The site on this OB domain-containing protein from Candidatus Lokiarchaeota posed a problem of mixed chemistry: a binder had to cover exposed aromatic and aliphatic side chains, along a helix and the loop before it, while accommodating the charged and polar groups among them. All structures and outcomes here came from a prediction model, and no binding was tested experimentally.

Target: MSNHYAKQRIVKEITNDDERIQVTGYIKNRIDNENIMLDDKTGEVKVKLIKIDDFNFKENDLINVIGDLELQSNGEKVINADIIQDMNKLNFEYYQKLYKLKKEFDK

Starting design: SDELFEEMIEILKDMLKEAGVDEDIIDIIIRALREGKPEAVEKLFEMFSDDDVLSFLIRLLLDMQEDDQDDS

Predicted complex (target, then binder):
Amino acid sequence: MSNHYAKQRIVKEITNDDERIQVTGYIKNRIDNENIMLDDKTGEVKVKLIKIDDFNFKENDLINVIGDLELQSNGEKVINADIIQDMNKLNFEYYQKLYKLKKEFDK
Amino acid sequence: SDELFEEMIEILKDMLKEAGVDEDIIDIIIRALREGKPEAVEKLFEMFSDDDVLSFLIRLLLDMQEDDQDDS
Repeated sequence: MSNHYAKQRIVKEITNDDERIQVTGYIKNRIDNENIMLDDKTGEVKVKLIKIDDFNFKENDLINVIGDLELQSNGEKVINADIIQDMNKLNFEYYQKLYKLKKEFDK
Repeated sequence: SDELFEEMIEILKDMLKEAGVDEDIIDIIIRALREGKPEAVEKLFEMFSDDDVLSFLIRLLLDMQEDDQDDS
């Protein structure tokens, strides 16, 4: 029913139909106090931090962002994050390989 | 698809090992996945909820259990 976990996505595969998603990637830069740009090596996506207490991450930290996909008035896709997970100990190359295999497995 | 599943399992084992999970716990997690007991894996997720990487990896493992995912 509505108890599904946030769908794991890579940036290039995010669609307008996505609702609650998670994306793992590197913080490219802090746009302002409420926004970052996340780069997962397939694309970049803006992430809103307005629901996040004590955002203590910096440029080049690896994080998993969980939240709701928002379409801005200019058509830009933005993730309204409510959970940030520290992924700095995650082997990102293994994660990318696993994601690719899972997509093939689910076909 | 058995080959894809086994390859995914091997990568997950390596990721869990690199994340510092004890080998005995890794074996329990993998066995639960092979036997289709996602509830056992979810209980292990609760045990590791303080570690972001481990909880993330366990959630990925739970996602691997679902055969009813729509792709159309």

The 72-residue minibinder faced the target with helices 1 and 4. Each variant was built on the best design so far, called the template, and compared with it. Substitutions always refer to the binder.

## Variant 1

F5->R, D52->T and F56->Y were together disfavored by the calculation. The model could not place this variant reliably. In the template, F5 lay against target F105, D52 hydrogen-bonded to the backbone of target D86, and F56 sat among target Q8, N64, M87, L90 and Y95. Any of these changes could have been responsible.

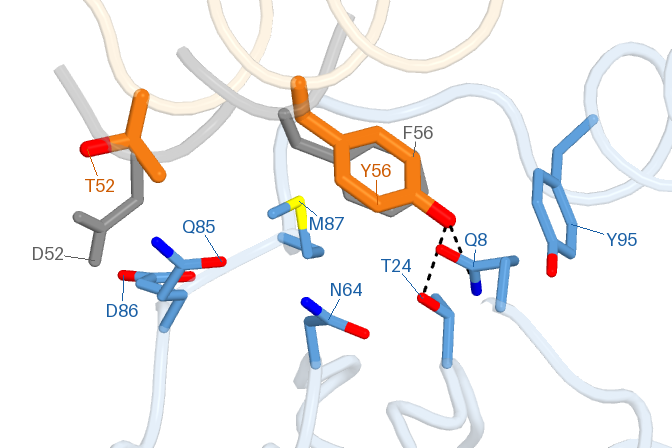
F56->Y and D52->T near target N64, D86, M87 and Y95, with old side chains in gray, new ones in orange and target residues in blue. Here and below, any dashes link polar atoms that lie close in one sampled model; the text counts only contacts that most of the models share.

## Variant 2

The calculation strongly disfavored M8->S with E42->V, and the binding mode became uncertain. M8 had reached across target L98, L101, K102 and F105, whereas E42 had no lasting contact. A small, polar serine probably left that hydrophobic patch uncovered.

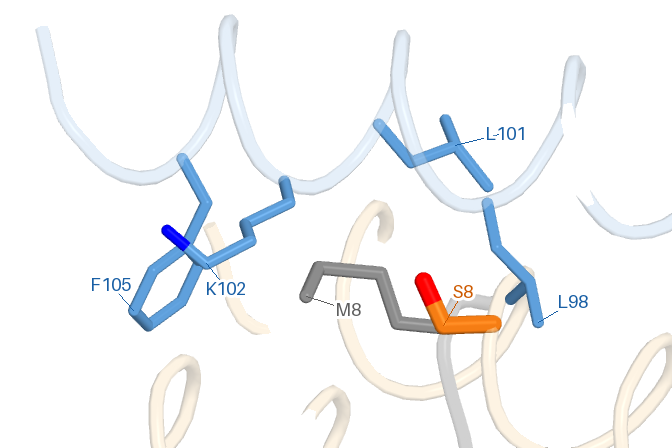
M8->S beside target L98, L101, K102 and F105.

## Variant 3

L60->Q and D67->R were favored, and became part of the template. L60 had only grazed target Q8, Y95 and L98, but Q60 hydrogen-bonded to target K102. R67 formed a salt bridge with target D106, where the aspartate had made no stable contact. Both supplied partners for charged groups, so either may have helped.

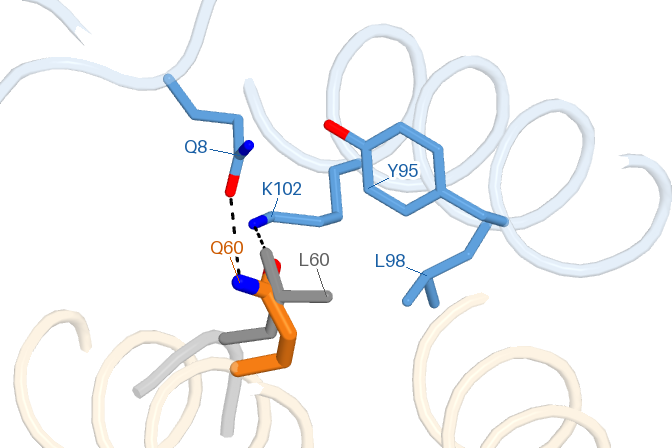
L60->Q with target Q8, Y95, L98 and K102.

## Variant 4

Combining L4->F, E7->M and V53->I was heavily disfavored. No dependable complex emerged. L4 had touched target E104 and F105, E7 target L101, and V53 target M87, K89 and L90. The larger side chains at 4 and 53 may have fitted poorly, but their effects could not be separated from that at 7.

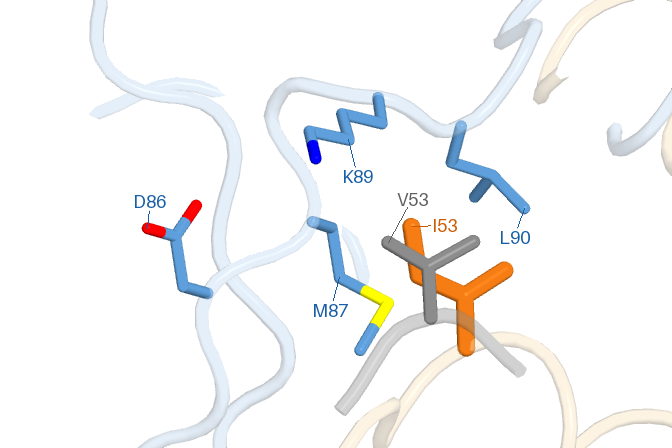
V53->I, laid onto the earlier pose, near target D86, M87, K89 and L90.

## Variant 5

The calculation favored E66->R with D71->R, and both were carried forward. Unlike the aspartate, R71 reached target F105, resting against it and hydrogen-bonding to its backbone. Binder R67 also gained contact with F105. Position 66 stayed clear of the target, although reversing both charges may have made the acidic binder more compatible with nearby target D106.

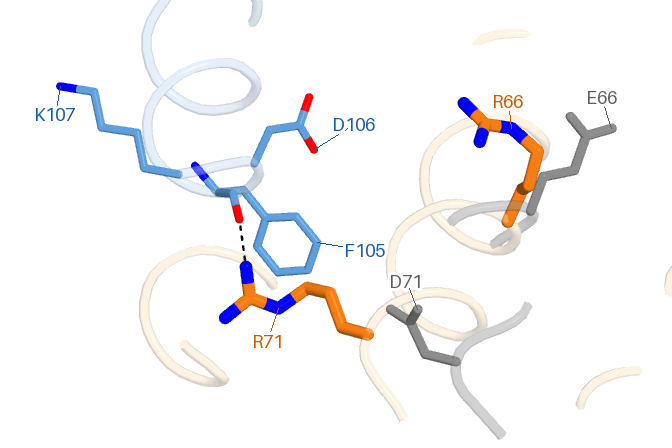
D71->R and E66->R near target F105, D106 and K107, with the old binder laid onto the new pose.

## Variant 6

D52->A paired with D63->E was disfavored. E63 preserved the salt bridge to target K102. A52 still touched target Q85 but lost the contact and backbone hydrogen bond with D86, which made it the likelier cause.

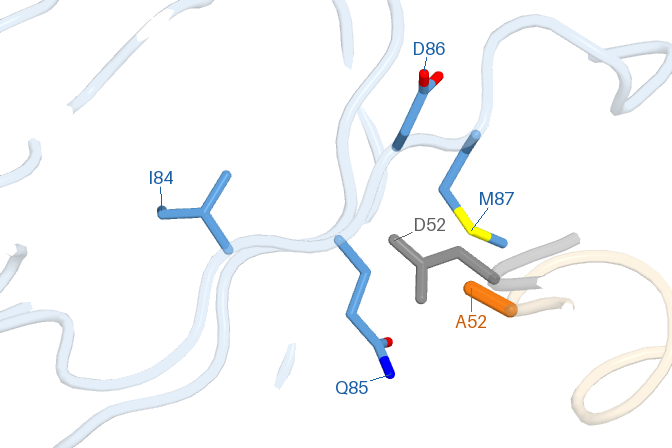
D52->A alongside target I84, Q85, D86 and M87.

## Variant 7

E6->L, D14->A and M64->V were favored as a set and entered the template. Position 6 remained off the interface, A14 touched target Y94 as the aspartate had, and V64 newly brushed target L98 and K102. Binder R67 gained contact with target K102, while F5 lost target F105 and M15 lost target L90. These shifts did not clearly explain the gain, though alanine suits a helix better than aspartate does.

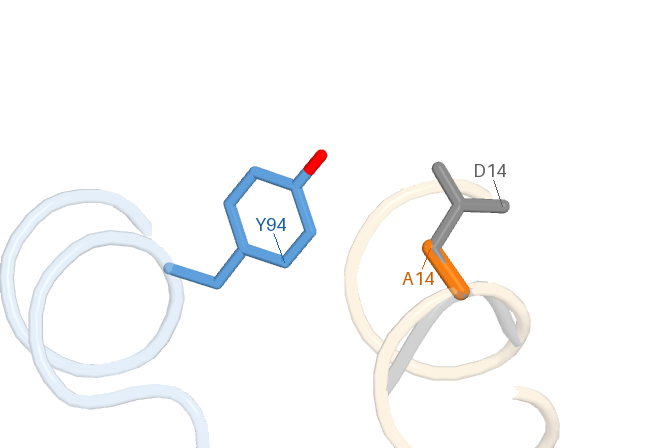
D14->A next to target Y94.

## Variant 8

L57->D with R71->Q was strongly disfavored by the calculation. The model found no convincing placement. L57 had rested on target L90 and R71 on target F105. A carboxylate beside leucine was plausibly costly, and the shorter glutamine may have added to the loss.

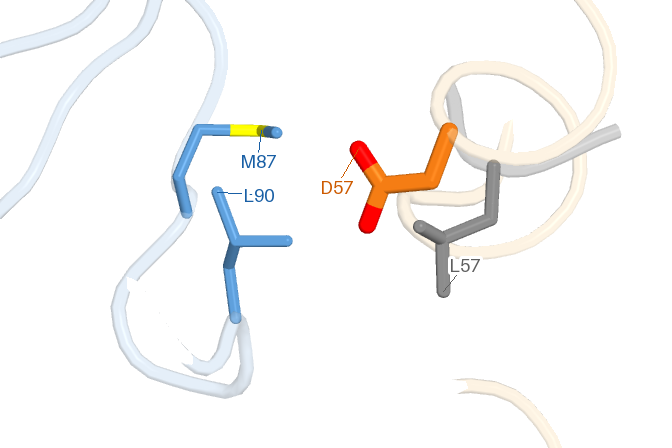
L57->D near target M87 and L90.

## Variant 9

L12->K, V53->S and V64->F were also disfavored by a wide margin, leaving the complex poorly defined. L12 had contacted target L98, V53 target M87, K89 and L90, and V64 the fringe of target L98 and K102. Charge or polarity at hydrophobic contacts was a likely liability, as was a bulky ring where valine had fitted.

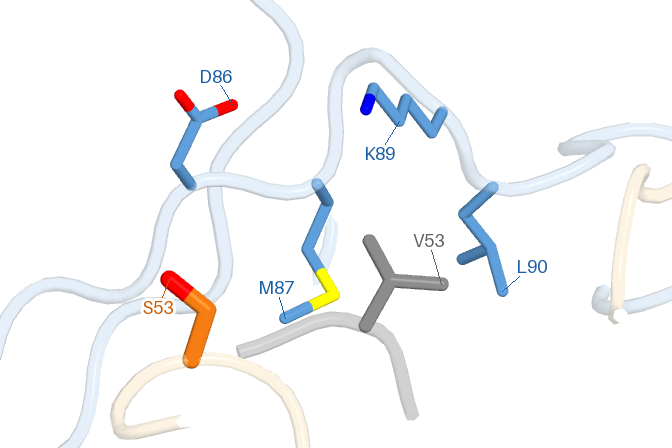
V53->S, laid onto the earlier pose, near target D86, M87, K89 and L90.

## Variant 10

The calculation was essentially indifferent to I11->L, I58->L and L61->M, so the template stayed. L11 retained target Y94 and K97 and added L98, while positions 58 and 61 remained outside the interface. Binder M15 also reached target L98, and D51 formed a salt bridge with target K89. The extra contacts brought no clear benefit.

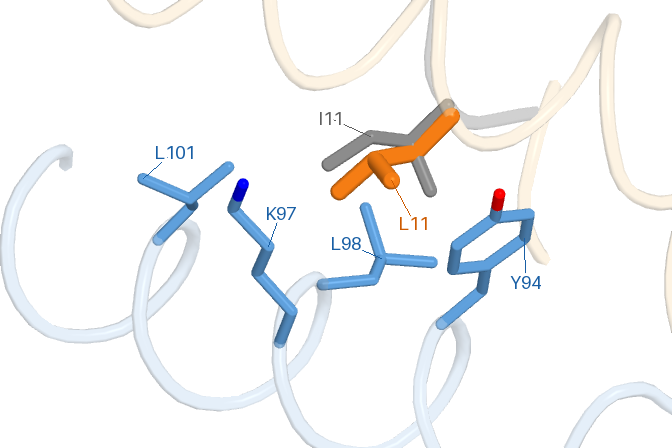
I11->L among target Y94, K97, L98 and L101.

## Variant 11

S1->I together with R67->Y was sharply disfavored. Position 1 gave up only a glancing contact with target F105. Y67 kept F105 but lost the arginine's contact with target K102 and its salt bridge to D106, and the bridge from binder D63 to target K102 also disappeared. This suggested that covering F105 could not replace the charge pairing.

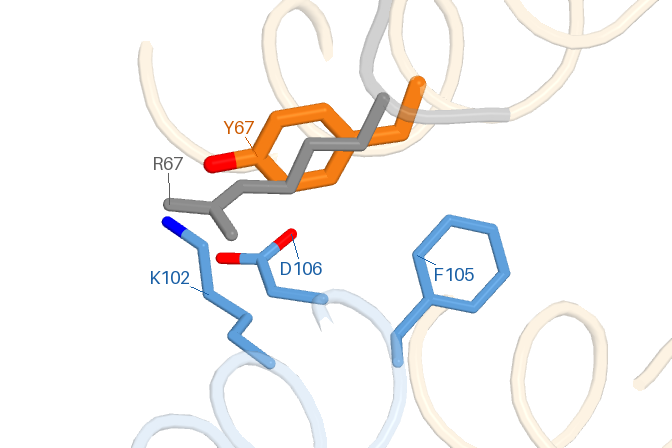
R67->Y with target K102, F105 and D106.

## Variant 12

The calculation weighed heavily against L57->Y with R71->L. Y57 kept target L90 and added a hydrogen bond to the backbone of N91, and L71 still touched target F105. However, binder A14 and E18 lost contact with target Y94, and D52 loosened against target D86. The larger ring may have pushed these neighbors away, though the lost charge at 71 could also have mattered.

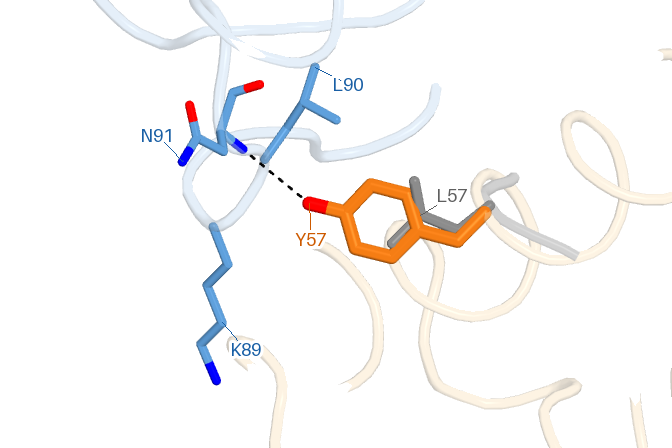
L57->Y beside target K89, L90 and N91.

## Variant 13

M47->E, L54->I and R59->E were neither favored nor disfavored, and were not kept. Positions 47 and 54 stayed away from the target. R59 had hydrogen-bonded to target N3, whereas E59 only skimmed N3 and H4, and binder E18 lost contact with target Y94. These peripheral interactions appeared dispensable.

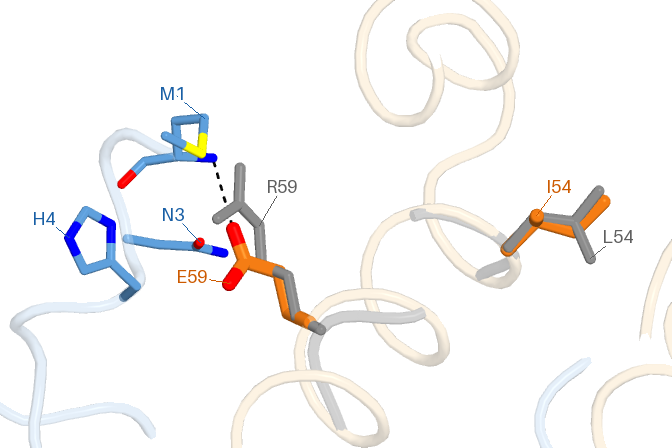
R59->E and L54->I with target M1, N3 and H4.

## Variant 14

I11->L with E18->D made little difference to the calculation, and the template was retained. Binder L11 and M15 again reached target L98. The shorter D18 kept the hydrogen bond to target N91 but no longer touched Y94. Both positions seemed to tolerate a close chemical relative.

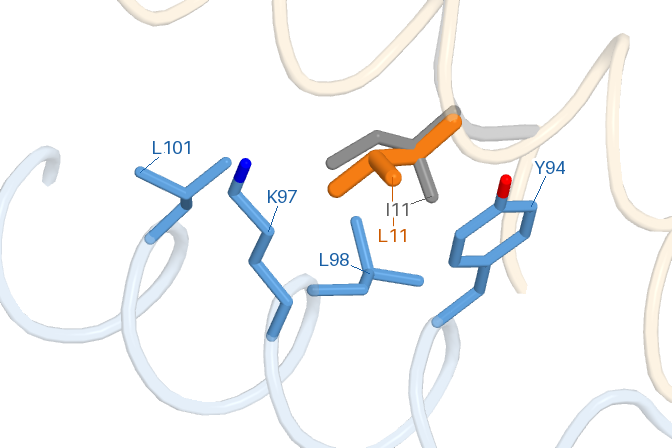
I11->L against target Y94, K97, L98 and L101.

## Variant 15

L4->A, E7->P and D68->E were disfavored. A4 kept target F105 but lost E104, and P7 kept target L101 but lost the salt bridge that E7 now made with K97. Position 68 still only brushed target F105, and binder Q60 lost a hydrogen bond to target Q8. Proline, lacking a backbone NH, may also have disturbed helix 1.

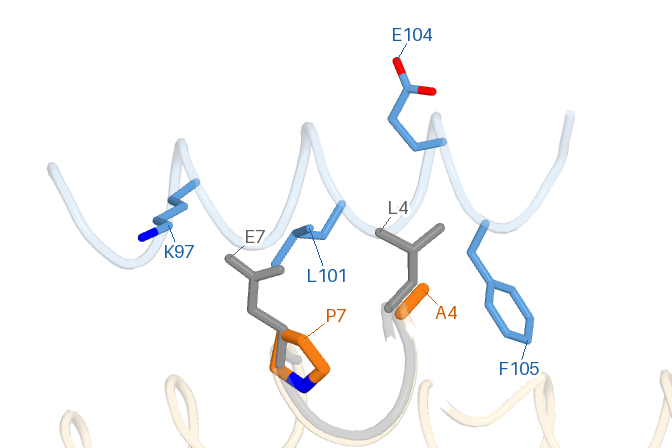
L4->A and E7->P near target K97, L101, E104 and F105.

## Variant 16

The calculation strongly disfavored F56->L with R67->S. L56 held target M87 and Y95 but fell short of N64 and L90. S67 hydrogen-bonded to target D106, without the salt bridge or the contacts with K102 and F105. Binder D52 also loosened against target D86. New contacts from binder M15, V64 and D68 evidently did not compensate for the smaller side chains.

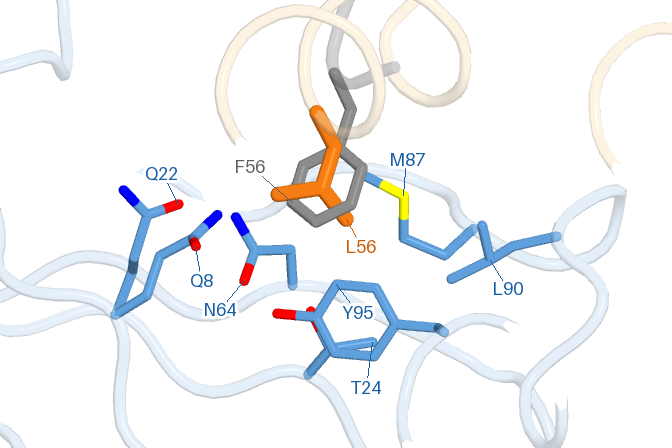
F56->L amid target N64, M87, L90 and Y95.

## Variant 17

E7->Y with F56->E was heavily disfavored. The binder shifted on the target, and neither new residue made a lasting contact. E7's salt bridge with target K97 and D52's hydrogen bond to target D86 were both gone. A charge in the largely hydrophobic seat of F56 was a plausible cause, although the change at 7 may have contributed.

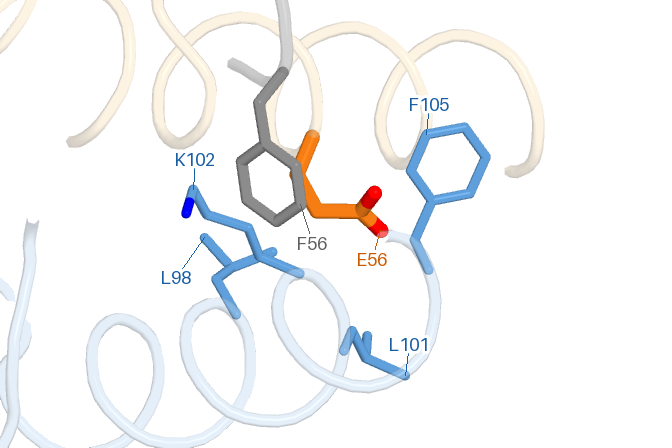
F56->E with target L98, L101, K102 and F105, the old binder laid onto the new pose.

## Final design

Variant 7 was the best overall, carrying E6->L, D14->A, L60->Q, M64->V, E66->R, D67->R and D71->R. The calculation favored it greatly over the start and modelled its interface with confidence.

Final design: SDELFLEMIEILKAMLKEAGVDEDIIDIIIRALREGKPEAVEKLFEMFSDDDVLSFLIRQLLDVQRRDQDRS

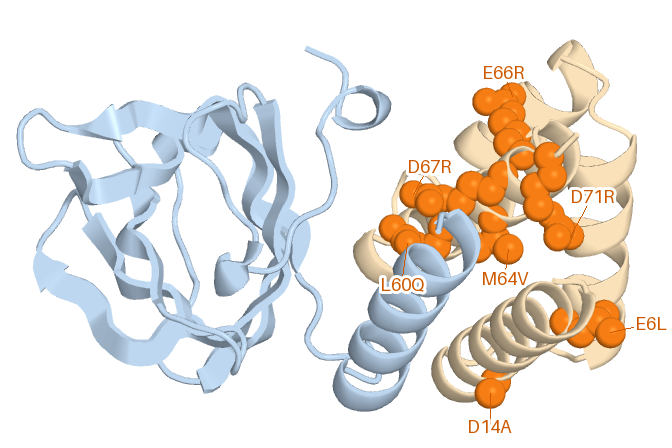
The final complex, with the target in pale blue, the binder in pale orange and side chains that differ from the start as orange spheres.

## What the target wanted

The predictions favored a hydrophobic core bordered by matched polar groups, though substitutions were always grouped, so individual preferences remained inferences. On helix 1, binder L4, M8, I11, L12 and M15 covered the target helix from Y94 to F105, with leucine also tolerated at 11. On helix 4, V53, F56 and L57 covered the region around target M87 and L90. Every variant that changed one of these three was disfavored, even with a similar side chain.

Around that core, the predictions favored aspartate at 52 for the backbone of target D86, glutamate at 7 for target K97, glutamine at 60 and an acid at 63 for target K102, and arginines at 67 and 71 for target D106 and F105. Positions 18 and 59 were more permissive. The changes to avoid were shrinking, enlarging or charging the core side chains, placing proline in helix 1, and giving up D52 or either of those arginines.